The starting design is a nanobody that sits against a bacterial cupin type-2 domain-containing protein, using CDR2, CDR3 and part of its framework.

Target: MPHPNKIDFSAIEWISPMPGVRFKRHVVGNKQLRLVEYSREFAEPDWCVKGHTGYVIDGELEIDFDGTPVLYNTGDAINIPAGEENRHKAKILSEKATVFLSEDV

Starting nanobody: QVQLVESGGGLVQAGGSLRLSCAASGLTFSGFSVGWFRQAPGKEREFVAAIFSSGIILYADSVKGRFTISRDNSKNTQYLQMNSLKPEDTAVYYCAAVPSGGSFAEMLEPYWGQGTQVTVSS

Co-folded model of the target and the binder:
Amino acid sequence: MPHPNKIDFSAIEWISPMPGVRFKRHVVGNKQLRLVEYSREFAEPDWCVKGHTGYVIDGELEIDFDGTPVLYNTGDAINIPAGEENRHKAKILSEKATVFLSEDV
Amino acid sequence: QVQLVESGGGLVQAGGSLRLSCAASGLTFSGFSVGWFRQAPGKEREFVAAIFSSGIILYADSVKGRFTISRDNSKNTQYLQMNSLKPEDTAVYYCAAVPSGGSFAEMLEPYWGQGTQVTVSS
């Protein structure tokens, strides 16, 4: 049995919830850990008000915070608190982008 | 108590059409993102179409031009019109709804229906 404190994403199936995004998901209690792959065709249709903590593994994305665009690149950390005041939409500037996220569920 | 109930599934020949309905109780679809997913035997559930709370509509590439999602807020019902059906569209179709501020992209706590079978014969 794998050690409980290690998540082997290679053993987890992809979920493709809409065009331009797929992810692997592991839920522990009230948190989920995701390995997310975006393509350039991804378009965030709604403002998201959920919190995200994470890291850009590879690629370039722009996160629009209620009209203020912020550029994220490989090596940048993501720390978005939940709430309407931090509503955001992601746009993918590279052909693909890979992000690790930890999120409350 | 929230319930989503699908109807309109059945057996149809390739090239035919079906219209699926999903009626909700215990929630009001206005202000939700609503959508349809499908699952074929031995495969994972996959996205088909959605109307987001913003009003934007998205379709999976495999159904673009053939399927149309719509909703009637006065009946608290969403619809999936499926035209030019192919055998590969055979699946159980699930209605889904996500509260405003969430997204199907995150798959956080959607409400699901029980599913309705669509079978397309060659």

Residues are numbered sequentially along each chain, with no antibody scheme applied. All structures and binding outcomes here are computed, and none has been measured.

The binder's CDR2 meets the target loop carrying P45 and D46, and binder S33, S53 and S54 all hydrogen bond to that aspartate. Framework F47 lies against a second target loop, at P17, M18 and P19. CDR3 makes a backbone hydrogen bond from G101 to target V49 and also reaches target F23, R34, F42 and K50. Three binder acids, E44, D61 and E106, sit near like charges, the target's E13, E41 and E103 respectively. This design is the first baseline, and each step changes the baseline current at that point.

The first step is F52->N, in CDR2, where the phenylalanine rests against target M18, P45 and D46. The change is predicted to be severely damaging. The binder no longer takes a reliable position on the target, probably because a small polar amide cannot replace a ring that spans two loops.

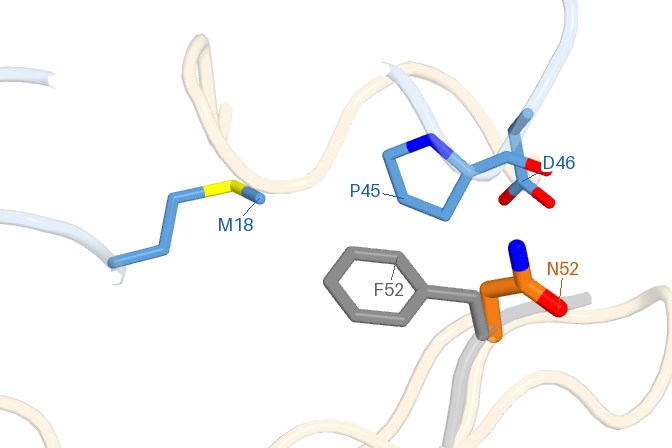
F52->N laid onto the baseline pose near target M18, P45 and D46, with the old side chain gray, the new one orange and target residues blue. In every panel, a dashed line is a polar contact in that particular model; only those that persist from model to model count as bonds in the text.

F52->A + S54->Y removes the same ring along with a serine that hydrogen bonds to target D46 and the backbone of P45. This pair is expected to hurt badly. No dependable binding mode emerges, and either the space left by alanine or the bulk of tyrosine could be responsible.

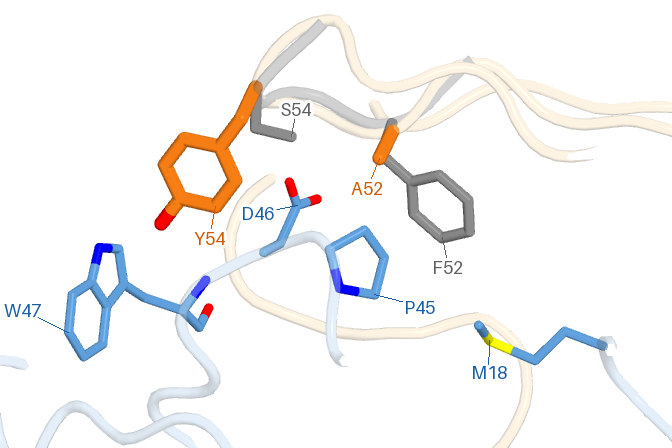
F52->A + S54->Y laid onto the baseline pose, with target M18, P45, D46 and W47.

In CDR3, F104->Y + M107->Y replaces a phenylalanine that grazes target P17 and a methionine lying against P17 and F23. The pair is predicted to be tolerated, with no real gain, so the baseline stays. Y104 settles onto P17, while Y107 only brushes F23. Binder S103 also picks up target E44, and binder E106 picks up C48 and H52. The gains and losses may simply cancel.

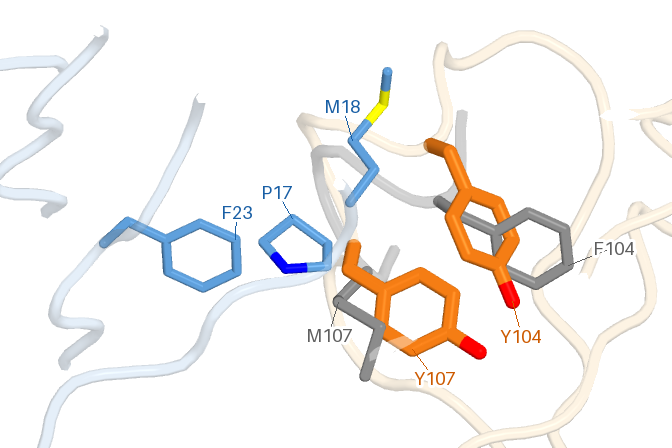
F104->Y + M107->Y with target P17, M18 and F23.

F52->D + S103->N puts an acid where the ring meets target M18, P45 and D46, and alters a CDR3 serine in faint contact with target E44. Heavy damage is predicted. The binder's placement becomes uncertain. A carboxylate against a nonpolar patch and next to D46 is a plausible cause, although the two changes are not separated.

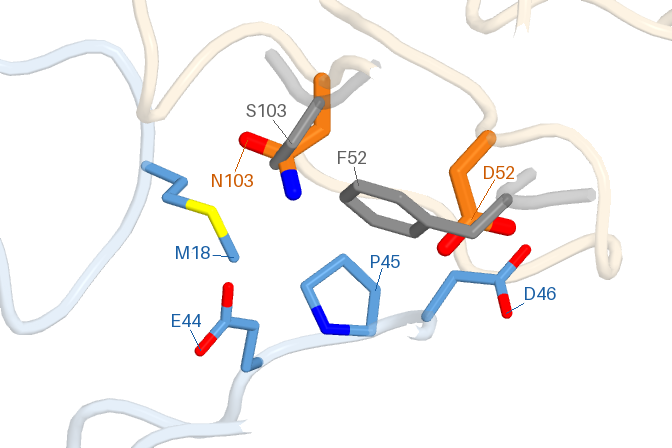
F52->D + S103->N with target M18, E44, P45 and D46.

F52->L + S54->W swaps that ring for another hydrophobic group and replaces the serine bonded to target P45 and D46. The combination is expected to hurt greatly. Again the complex is poorly defined. Leucine may lack the flat surface needed, but the loss of the serine leaves its share unclear.

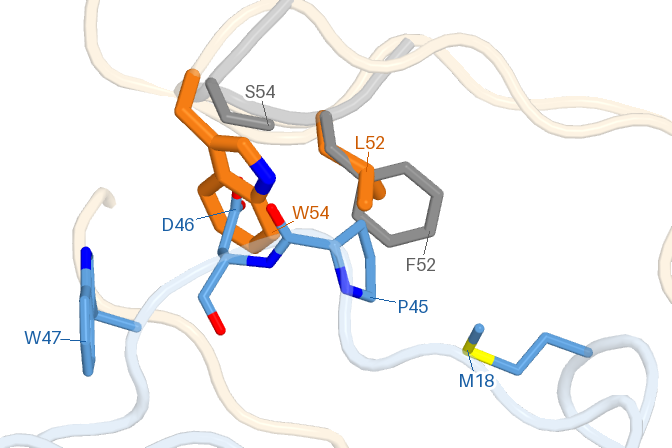
F52->L + S54->W laid onto the baseline pose, with target M18, P45, D46 and W47.

S53->H changes a CDR2 serine that bonds to target D46 through both backbone and side chain. Histidine is predicted to be tolerated, and the baseline is unchanged. The backbone bond survives, while the side-chain bond goes, as does the bond from binder S54 to target P45. Binder E44 also moves clear of target E13. The hydroxyl at 53 thus appears dispensable.

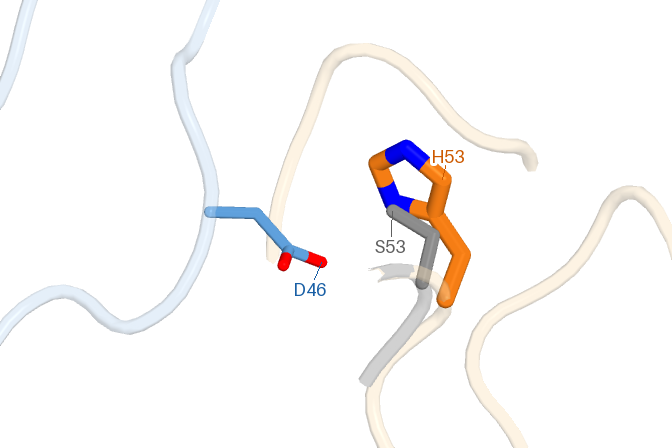
S53->H beside target D46.

Next door, S54->R replaces the serine that holds target D46 and the P45 backbone. This is expected to hurt. The variant has no well-defined position, despite offering a positive charge to an aspartate. The site probably depends on a small hydroxyl at close range, which a long arginine cannot mimic.

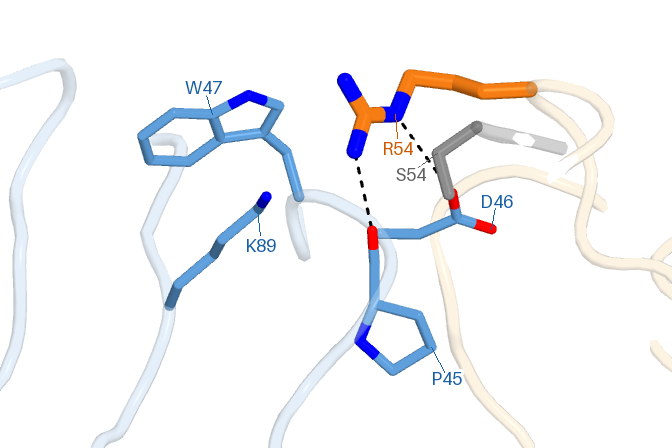
S54->R with target P45, D46, W47 and K89.

Y59->F removes the hydroxyl from a CDR2 tyrosine that only skims target P19. It is predicted to make little difference and is not kept. Phenylalanine skims P19 in the same way, which suggests a peripheral position. The bond from binder S54 to the target's P45 backbone disappears without evident cost.

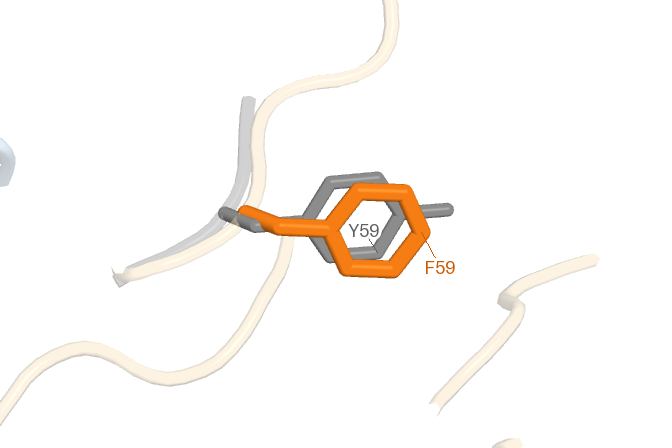
Y59->F, with no target residue close enough to draw.

F52->S + I56->W changes two CDR2 residues that lean on target P45, the first of which also touches M18 and D46. The prediction is that this is damaging. No trustworthy arrangement is found, so a large ring at 56 does not seem to make up for losing the one at 52.

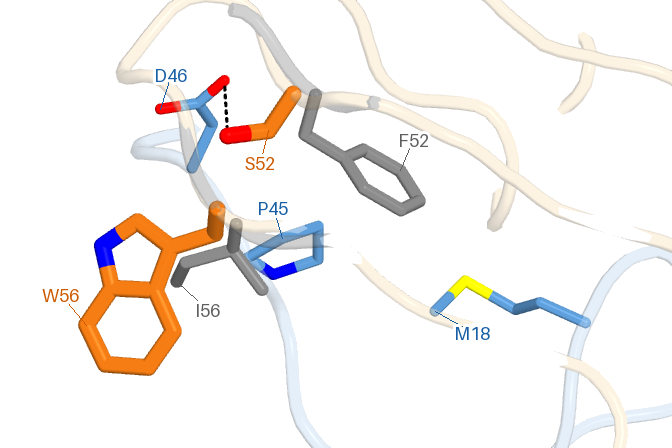
F52->S + I56->W with target M18, P45 and D46.

S54->R + L108->P replaces the serine bonded to target P45 and D46 together with a CDR3 leucine resting on target K50. The pair is expected to hurt. The binding mode is again unresolved. Since the arginine has this effect alone, little can be inferred about the proline.

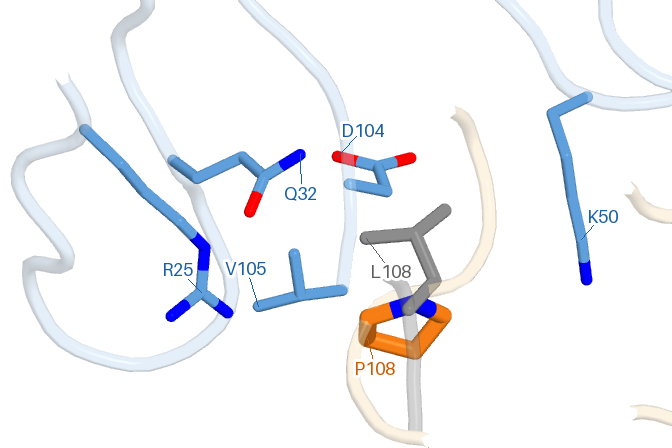
L108->P, with the variant laid onto the baseline pose, near target R25, Q32, K50, D104 and V105.

S53->R + F104->W changes a serine bonded to target D46 and the phenylalanine that grazes target P17. This is predicted to be strongly advantageous, and it becomes the baseline. R53 lies along D46 and hydrogen bonds to the backbone of target W47. W104 covers P17 and M18 and hydrogen bonds to the P17 backbone. Meanwhile binder I56 leaves target P45, binder A105 leaves M18, and binder D61 moves away from E41. An indole offers both a broad face and a hydrogen bond donor, which plausibly suits this proline-rich loop, but the credit cannot be divided between the changes.

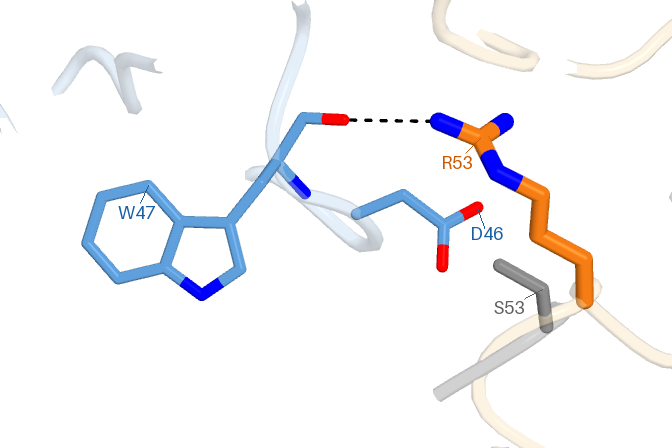
S53->R with target D46 and W47.

R53->E reverses the charge of the residue now touching target D46 and bonding to W47. The change is expected to help, and it is carried forward alongside W104. E53 recovers the backbone hydrogen bond to D46, and binder I56 returns to target P45. However, E53 itself sits near the negative D46, and binder D61 is again near target E41. Charge does not explain the gain, so a better seating of CDR2 may outweigh the repulsion.

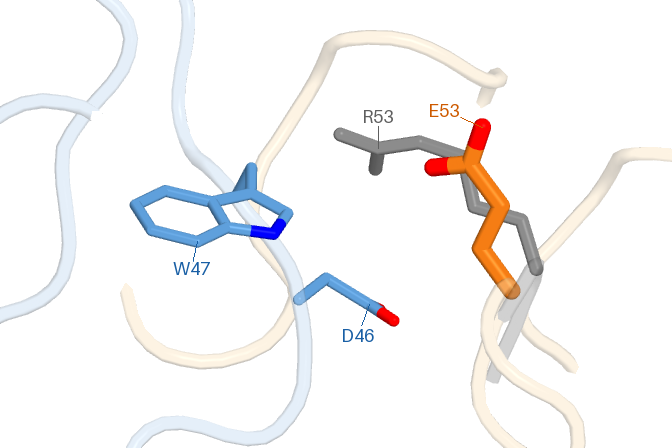
R53->E with target D46 and W47.

On this baseline, S54->W replaces the serine still bonded to target P45 and D46. Tryptophan is predicted to be damaging. It loses those bonds and makes only glancing contact with target W47, and a regained backbone bond from binder G101 to target V49 does not compensate. As with arginine, bulk seems a poor trade for serine's hydrogen bonds.

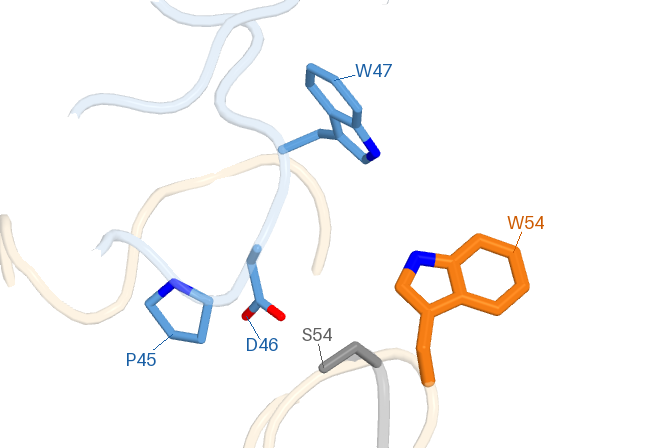
S54->W with target P45, D46 and W47.

L58->W enlarges a CDR2 leucine that sits against target M18 and P19. It is expected to hurt. W58 keeps P19 but loses M18, and binder I56 comes off target P45. The larger ring may be disturbing the fit of the neighbouring residues.

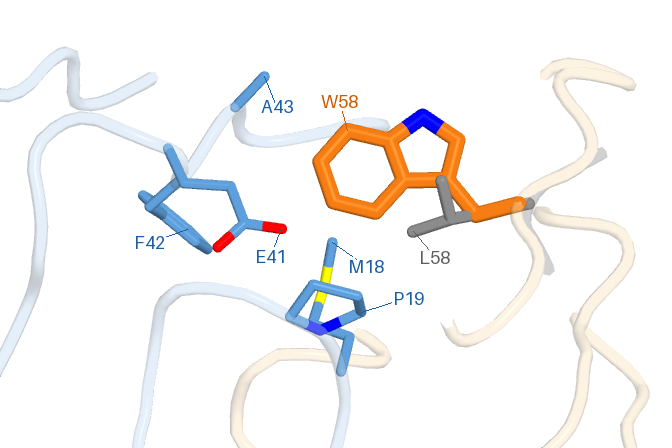
L58->W with target M18, P19, E41, F42 and A43.

S103->N + A105->R changes two CDR3 residues that now touch target C48 and F42, respectively. The pair is predicted to be tolerated without improving on the baseline, and is set aside. R105 forms a salt bridge with target E44, contacts C48 and hydrogen bonds to H52, while N103 just reaches K50. Binder E106 gains bonds to target R25 and Q32. Against that, binder S33 loses its bond to D46 and binder L58 leaves P19, which may offset the new contacts.

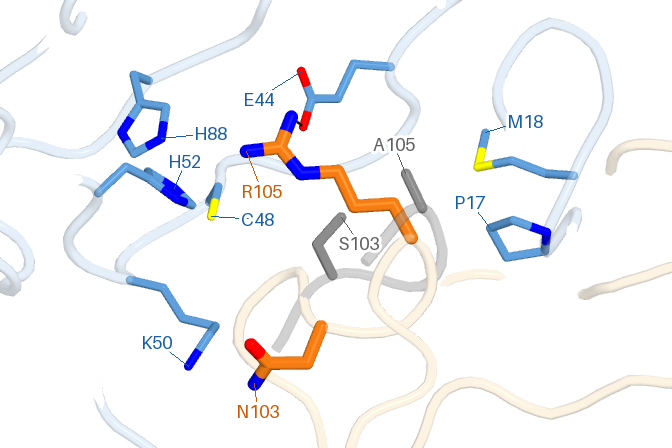
S103->N + A105->R with target P17, M18, E44, C48, K50, H52 and H88.

A105->K + E106->D replaces the alanine on target F42 and a glutamate that touches target R34, bonds to H52 and lies near the acids E44 and E103. The pair is predicted to be advantageous and becomes the baseline. K105 runs along F42 and C48 and forms a salt bridge with target E44. The shorter D106 forms one with R34 and is clear of E44, though still near E103. Binder G101 regains its bond to V49, while binder S33 and L58 give up their contacts with D46 and with M18 and P19. Better charge matching is a likely reason, but neither change is tested alone, and the bridge from R105 came with no net gain.

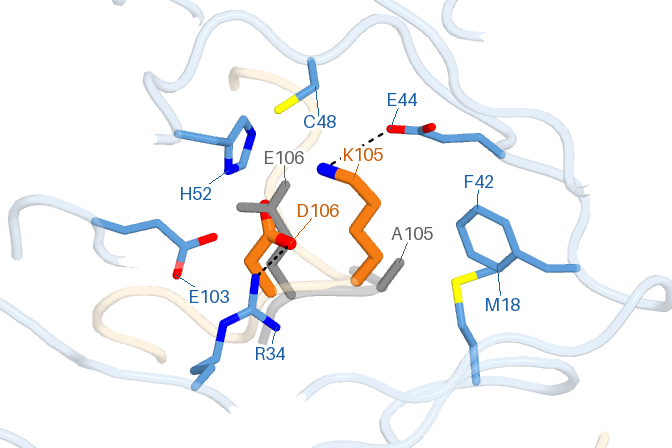
A105->K + E106->D with target M18, R34, F42, E44, C48, H52 and E103.

F52->Y + E109->M adds a hydroxyl to the ring on target M18 and P45 and replaces a CDR3 glutamate that brushes target V105. This is expected to hurt severely. Y52 contacts P45 and D46 but loses M18, binder S54 loses its bond to P45, and M109 finds no steady partner. The hydroxyl may pull the ring off the methionine, though a cost from M109 cannot be excluded.

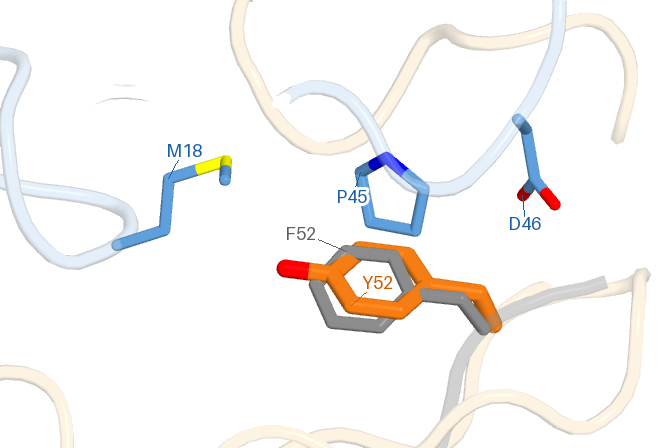
F52->Y with target M18, P45 and D46.

The best design overall is therefore the start with S53->E + F104->W + A105->K + E106->D. It is predicted to bind far better than the starting design, and its interface is modelled with confidence.

Final nanobody: QVQLVESGGGLVQAGGSLRLSCAASGLTFSGFSVGWFRQAPGKEREFVAAIFESGIILYADSVKGRFTISRDNSKNTQYLQMNSLKPEDTAVYYCAAVPSGGSWKDMLEPYWGQGTQVTVSS

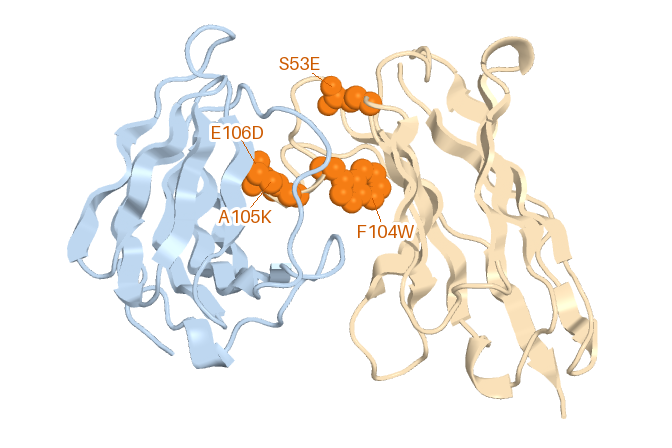
The final complex, with the target pale blue, the binder pale orange and the side chains that differ from the start as orange spheres.

The predictions favor a binder that covers the target's P17, M18 and P19 loop with nonpolar side chains while hydrogen bonding to its P45 and D46 loop. Binder F52 spans the two, and every variant lacking it fares worse, although only asparagine is tested alone. Binder F47, W104 and M107 cover the P17 side, with tryptophan adding a bond to the target backbone. Position 54 is best left as serine for its bonds to D46. Position 53 is more permissive, and glutamate is favored over arginine there despite the nearby acid. In CDR3, the favored pairing is lysine at 105 facing target E44 and aspartate at 106 facing target R34. The predictions argue against replacing F52, putting bulky residues at 54 or tryptophan at 58, and choosing a residue by charge alone.